# Shaping a minibinder against a YchJ-like protein

A tryptophan sits on one strand of the target's binding site, among aromatic and aliphatic side chains, with loops rich in aspartate nearby. The target is a YchJ-like middle NTF2-like domain-containing protein from Burkholderiales, and the binder is a 63-residue miniprotein.

Target sequence: MTLSRPDACPCGGASPAPAGRAPAPRYAACCGRFIDGGEAAPTALELMRSRYSAYVLGATDYLRATWDARTCPADLDADPTAPDAPRWLGLAVKRHAQADARHAEVEFVARYKLGGRAYRLHETSRFERDEHGFWRYVDGDVSER

Starting binder sequence: DDDDDDDDLARIRRRRRRVRARIDGRWRDLYAYKTKQGLIFFFDPDGDIIAMSFFYHPYYYYQ

Every structure and binding effect described here was computed, not measured. Each design was made from, and compared with, the best design so far, called the template. Target residues are identified as such, as in target W88, the tryptophan above; all others belong to the binder.

## Design 1: R22E+D24E+K36H+Q37E

R22E+D24E+K36H+Q37E sent computed binding sharply down. Loop residue Q37 had hydrogen-bonded to target Y55 and D79, whereas E37 lost both bonds and brought a negative charge near target D84. H36 gained hydrogen bonds to that aspartate, E24 stayed close to acidic target E144, and E22 made no stable contact. Adding negative charge against an acidic surface probably hurt. The starting binder remained the template.

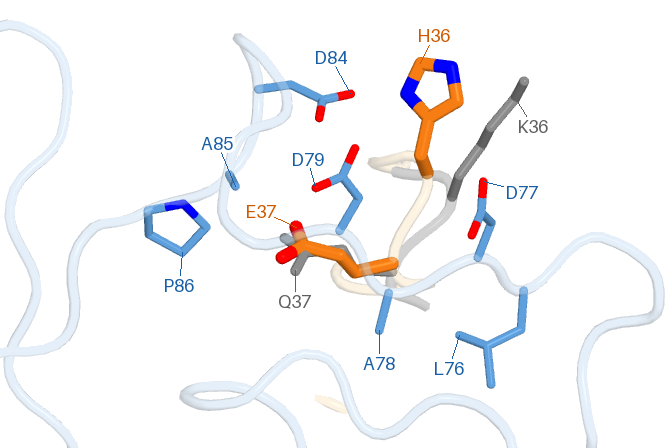
Q37E and K36H near target D77, D79 and D84, with old side chains in gray, new ones in orange and target residues in blue. In every panel, a dashed line is a polar contact in that particular model; the text goes by what most predictions agree on, which may be fewer bonds.

## Design 2: D24S+T35N+K36R+F55G

Computed binding went up with D24S+T35N+K36R+F55G. Loop residue S24 kept its bonds to the backbone of target V142 and E144 while shedding a potentially repulsive charge. N35, on strand 2, added a hydrogen bond to the backbone of target D84, and R36 formed salt bridges with target D75 and D77. G55 gave up the phenylalanine's packing, including that against target W67 and Y137, but the polar gains apparently covered any cost. All four substitutions were carried forward.

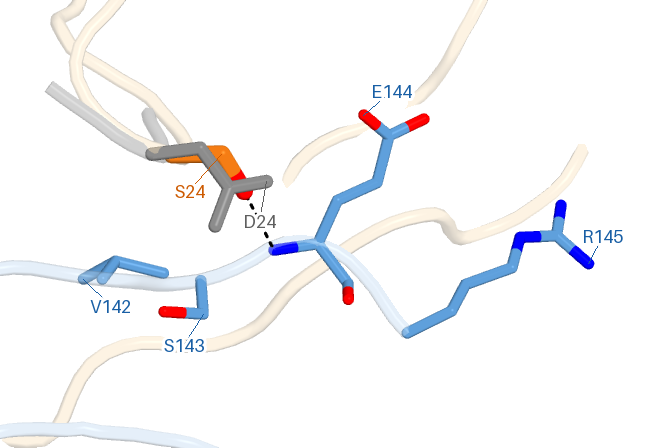
D24S beside target V142, S143 and E144.

## Design 3: M52A+F54M

M52A+F54M raised computed binding. On strand 4, A52 still touched target Y112 and L121 but no longer reached target P86 and W88. In the following loop, M54 kept most of the phenylalanine's partners, traded target Y137 for target Y52, and added a backbone hydrogen bond to target Y55. A small residue paired with a flexible one may have settled more easily among these rings. This became the template.

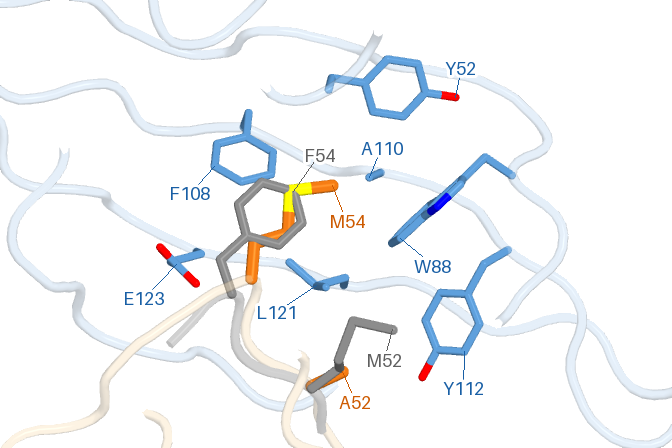
F54M and M52A among target Y52, W88, F108, Y112 and L121.

## Design 4: D8N+A51E

With D8N+A51E, computed binding went down. N8, on helix 2, rested against target P83. E51, on strand 4, bonded to the backbone of target H122 and pressed against target V142 and S143, which alanine had only grazed. However, F42 lost its contact with target V142 and I50 with target E144, suggesting that the larger residue displaced its neighbors. Neither substitution was kept.

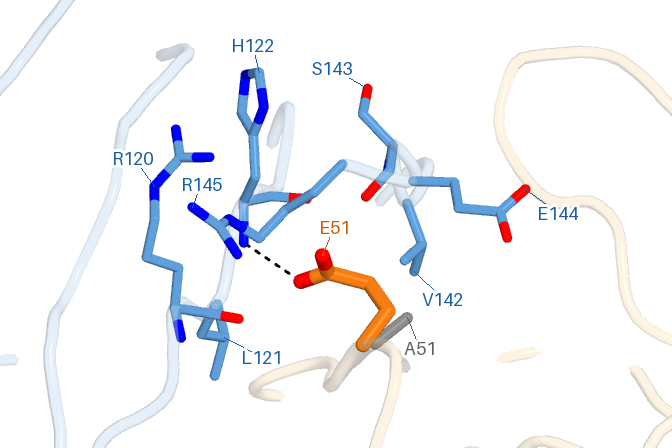
A51E near target H122, V142 and S143.

## Design 5: R22K+G38S+A51V+A52V

R22K+G38S+A51V+A52V lowered computed binding. K22 remained peripheral, S38 reached target W67, V51 met target V142, and V52 kept alanine's partners. Although M54 and Y56 gained backbone hydrogen bonds, strand 3 residues L39, F41 and F42 lost packing against target Y55, P86 and V142, respectively. The branched valines may have wedged that strand away. The template stood.

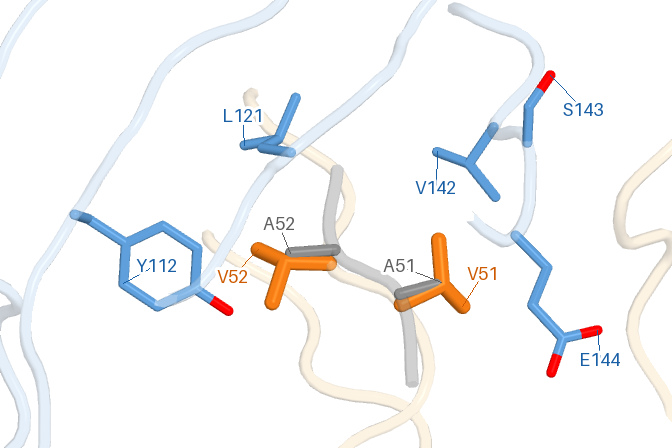
A52V and A51V facing target Y112, L121 and V142.

## Design 6: R36K+D48E

Computed binding was essentially unchanged by R36K+D48E. K36 preserved the backbone pairing with target D77 but lost arginine's salt bridge there and its hydrogen bond to target D75. In another loop, the longer E48 formed a salt bridge with target R117. The effects may have cancelled, or both may have been small. The template was retained.

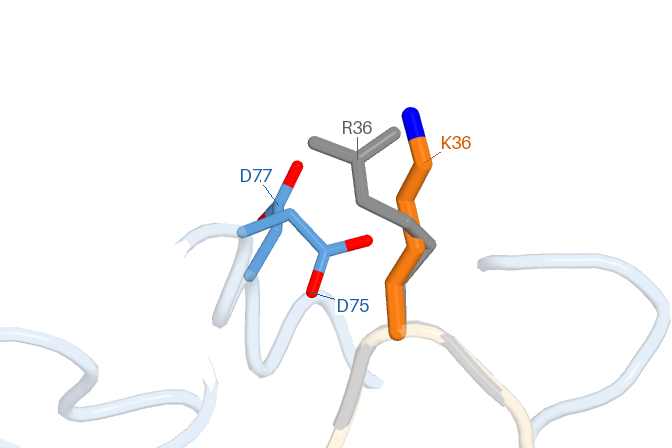
R36K beside target D75 and D77.

## Design 7: D8P+I12M+Y56V

D8P+I12M+Y56V moved computed binding up. On helix 2, P8 met target G115, while M12 lay against target D84 and L114 as isoleucine had. Loop residue 56 shifted from target T71 to target G140 and V142. Valine's compact nonpolar side chain may have suited that strand, and removing an acid at position 8 may also have helped. All three entered the template.

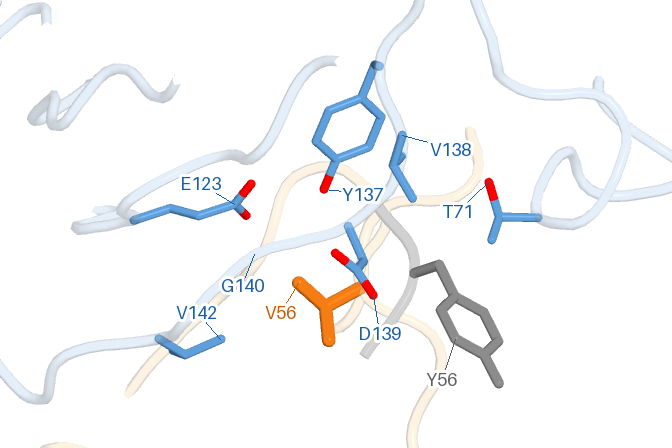
Y56V with target T71, G140 and V142.

## Design 8: R36Y+I49E+A52M

Computed binding fell with R36Y+I49E+A52M. Y36 lay against target D75 and D77 but could not form a salt bridge. E49 hydrogen-bonded to target Y112 while placing a charge against target Y119. M52 reached target W88 as L39 lost it, which suggests that the two side chains competed for space. The design was set aside.

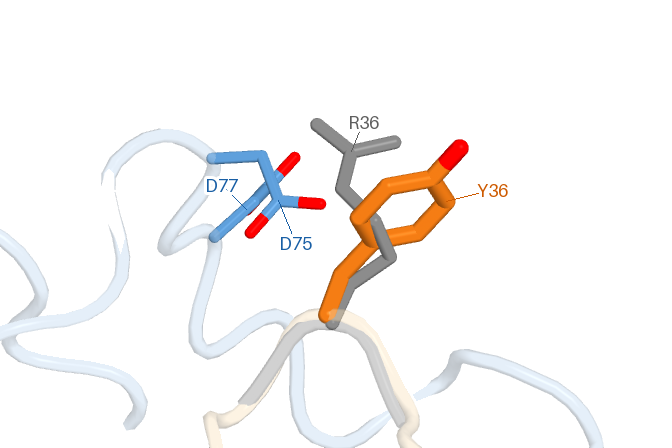
R36Y next to target D75 and D77.

## Design 9: R28K+R36I+I50E+S53R

R28K+R36I+I50E+S53R drove computed binding far down. K28 preserved the salt bridge to target E144, but E50 set a like charge beside that glutamate in place of nonpolar packing. I36 lost the salt bridge to target D77. R53 exchanged serine's hydrogen bond to target E123 for bonds to target Y137 and G140. Poorer charge matching in two places probably outweighed the new bonds, and nothing was carried forward.

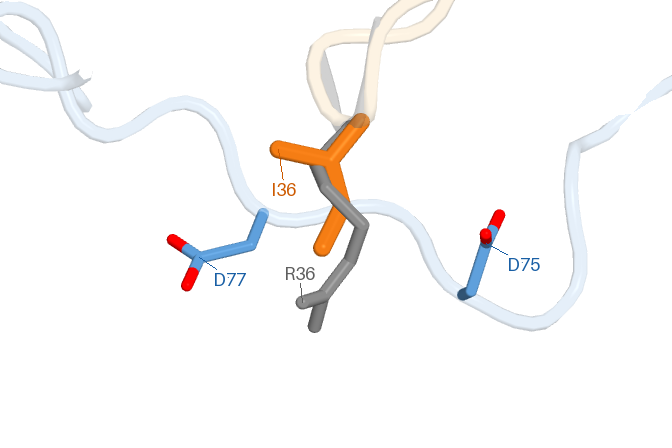
R36I alongside target D75 and D77.

## Design 10: R11I+Y33F+Q37V+A51I

Computed binding dropped steeply with R11I+Y33F+Q37V+A51I. The binder could not be placed reliably, so no new contacts were available to explain the result. In the template, the Y33 side chain had hydrogen-bonded to target D84, and that of Q37 to the backbone of target A78. Phenylalanine and valine lack the necessary polar groups, which may have contributed. The template was unchanged.

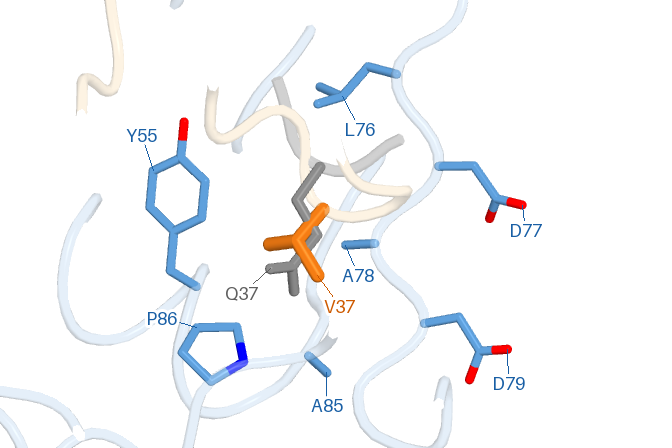
Q37V in the vicinity of target Y55, A78 and A85.

## Design 11: S24D+N35T+A52M+M54F

S24D+N35T+A52M+M54F restored four starting residues, and computed binding went down. D24 returned a negative charge to the neighborhood of target E144, and T35 lost the bond to the backbone of target D84. M52 and F54 touched more of the hydrophobic surface, but position 54 lost its backbone bond to target Y55, and F41 parted from target P86. The extra bulk apparently did not repay these losses, and the reversions were dropped.

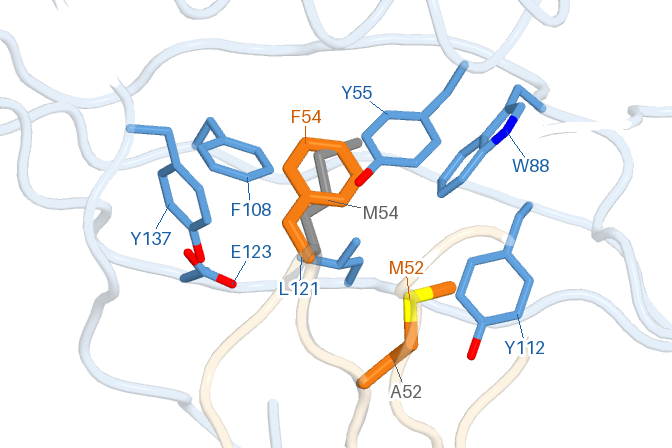
M54F and A52M among target Y55, W88, F108 and Y112.

## Design 12: N35T+I49F

N35T+I49F reduced computed binding. T35 again touched target D84 without bonding to its backbone, and the larger ring of loop residue F49 found only isoleucine's partner, target Y119. Y33 and K34 also lost packing against target D84 and P73, respectively. Asparagine may help seat strand 2, although a cost from F49 could not be excluded. The template stayed.

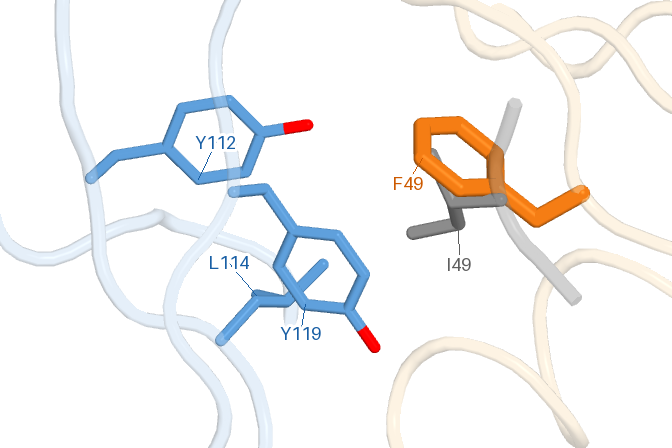
I49F near target Y112, L114 and Y119.

## Design 13: P45A+H57P

Computed binding rose with P45A+H57P. Neither loop position made a lasting contact with the target before or after, so contacts did not explain the gain. Proline restricts the backbone, and removing one while adding another may have favored the bound shape of the loops. Both substitutions joined the template.

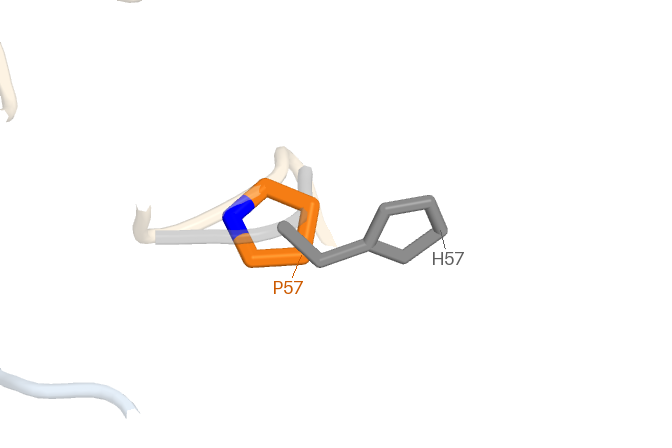
H57P, with no target residue close enough to be drawn.

## Design 14: N35S+Q37M+F42L

N35S+Q37M+F42L brought computed binding down. The shorter S35 only brushed target D84, and L42 scarcely reached target V142. M37 kept glutamine's packing against target Y55, A78 and A85 but lost its hydrogen bonds, suggesting that similar size alone was not enough there. None of the three was adopted.

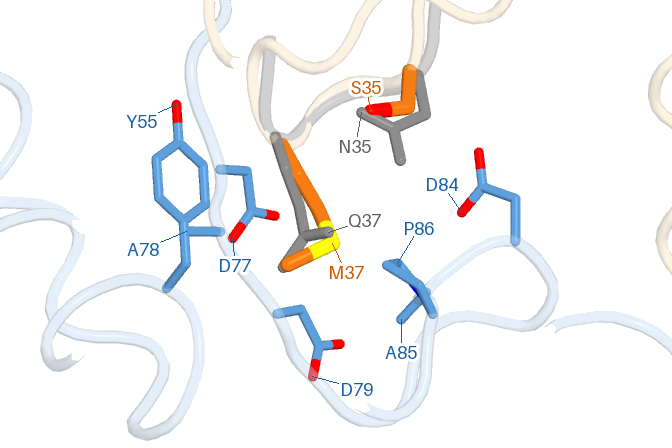
Q37M and N35S near target Y55, A78, D84 and A85.

## Design 15: R28M+N35K

After R28M+N35K, computed binding declined. M28, on strand 2, lost the salt bridge to target E144. K35 kept asparagine's contacts with target D84 and added a salt bridge, but M12 and Y33 no longer packed against that aspartate. The new ion pair may have come at its neighbors' expense, or the lost one may have mattered more. The template was kept.

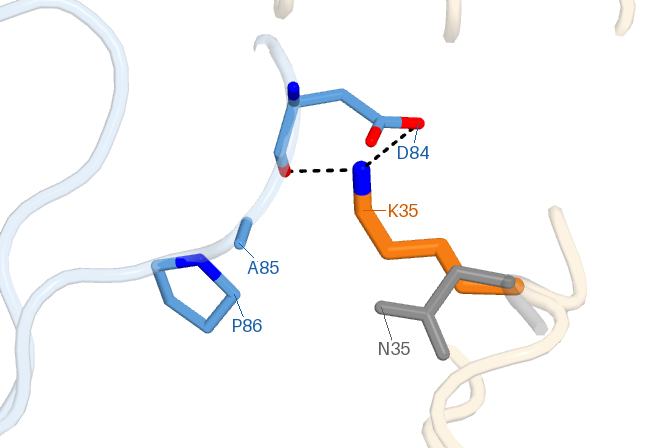
N35K beside target D84, A85 and P86.

## Design 16: R22Q+I49L+A51L

Computed binding went down with R22Q+I49L+A51L. Q22 made no lasting contact, and L49 still met target Y119. L51 spread onto target V142 and E144 just as F42 and I50 lost those partners, and S53 lost its bond to target E123. As with glutamate and valine, enlarging position 51 seemed to disturb existing packing. The design was discarded.

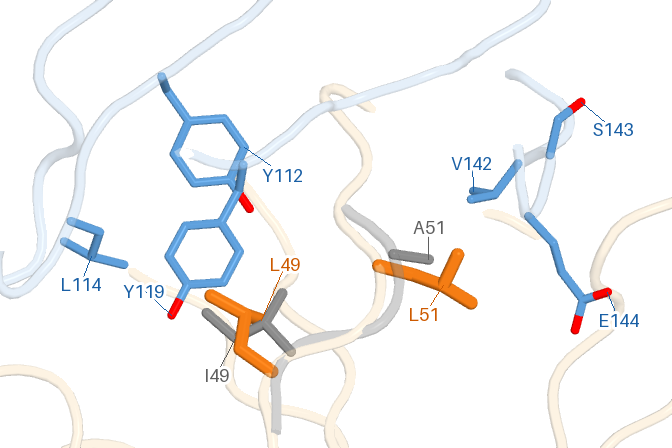
A51L and I49L with target Y119, V142 and E144.

## Design 17: L9N+Q37N+A52G

L9N+Q37N+A52G weakened computed binding. N9, on helix 2, bonded to the backbone of target G115 but gave up leucine's packing against target L114. The shorter N37 bonded to the backbone of target D77 and D79 while losing target Y55 and A85. G52 no longer packed against target Y112 and L121, so even alanine's methyl group may have been useful. The template remained in place.

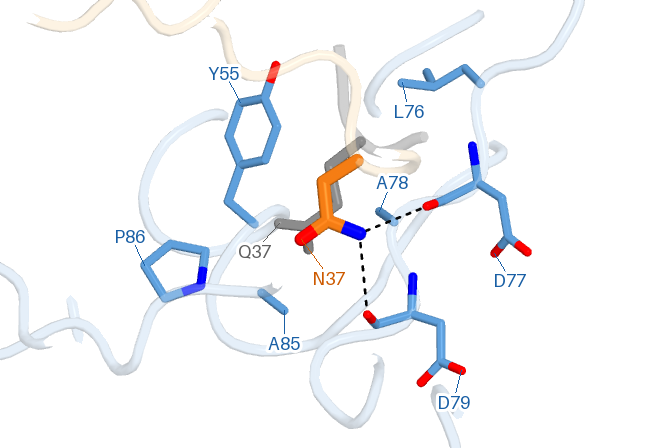
Q37N among target Y55, D77, A78 and D79.

## Design 18: L39E+A52E

With L39E+A52E, computed binding went far down. E39 occupied leucine's place against target Y55, P86 and W88, and E52 lay against target Y112 and L121, hydrogen-bonding to the tyrosine. Q37 lost its bond to target A78. Although both positions kept their partners, stripping water from two carboxylates on a largely nonpolar surface was probably costly. Neither substitution was retained.

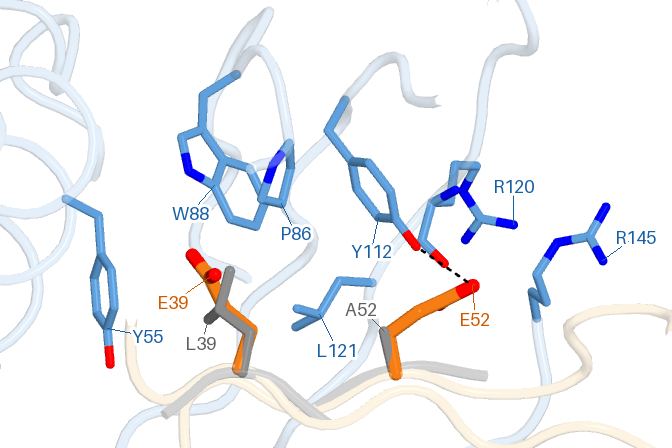
A52E and L39E against target Y55, P86, W88, Y112 and L121.

## The resulting binder

Design 13 was the best overall, with computed binding far above that of the starting binder and a confidently predicted interface. It carried D8P+I12M+D24S+T35N+K36R+P45A+M52A+F54M+F55G+Y56V+H57P.

Final binder sequence: DDDDDDDPLARMRRRRRRVRARISGRWRDLYAYKNRQGLIFFFDADGDIIAASMGVPPYYYYQ

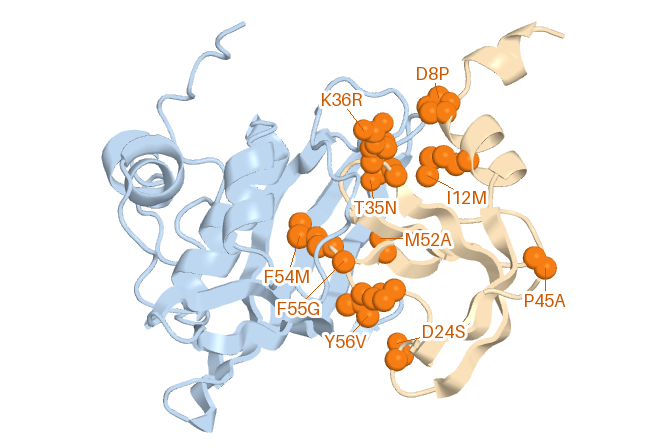
The final complex, with the target in pale blue, the binder in pale orange and side chains that differ from the start as orange spheres.

## What this target wants from a binder

Substitutions always came in groups, so preferences at single positions are inferences. On the hydrophobic surface around target W88, F108, Y112 and L121, the predictions favored nonpolar side chains that fit together: L39, F41, a flexible M54 and a small A52. Around them, L9 and M12 covered target L114, I49 met target Y119, and I23, F42 and V56 gathered on target V142.

Along the acidic loop from target D75 to D84, the predictions favored hydrogen-bond donors, namely Y33, N35 and Q37, with a positive charge at position 36. Arginine served there, and lysine was tolerated alongside D48E. Near target E144, they favored neutral S24, positive R28 and nonpolar I50, while S53 supplied a hydrogen bond to target E123.

The predictions disfavored acids beside target carboxylates, at positions 24, 37 and 50, or on the hydrophobic surface, at positions 39 and 52. Computed binding also went down in every design that enlarged A51 or replaced N35, Q37 or A52. A larger side chain often gained a contact while a neighbor lost one, so the predictions favored preserving the shared fit over adding bulk.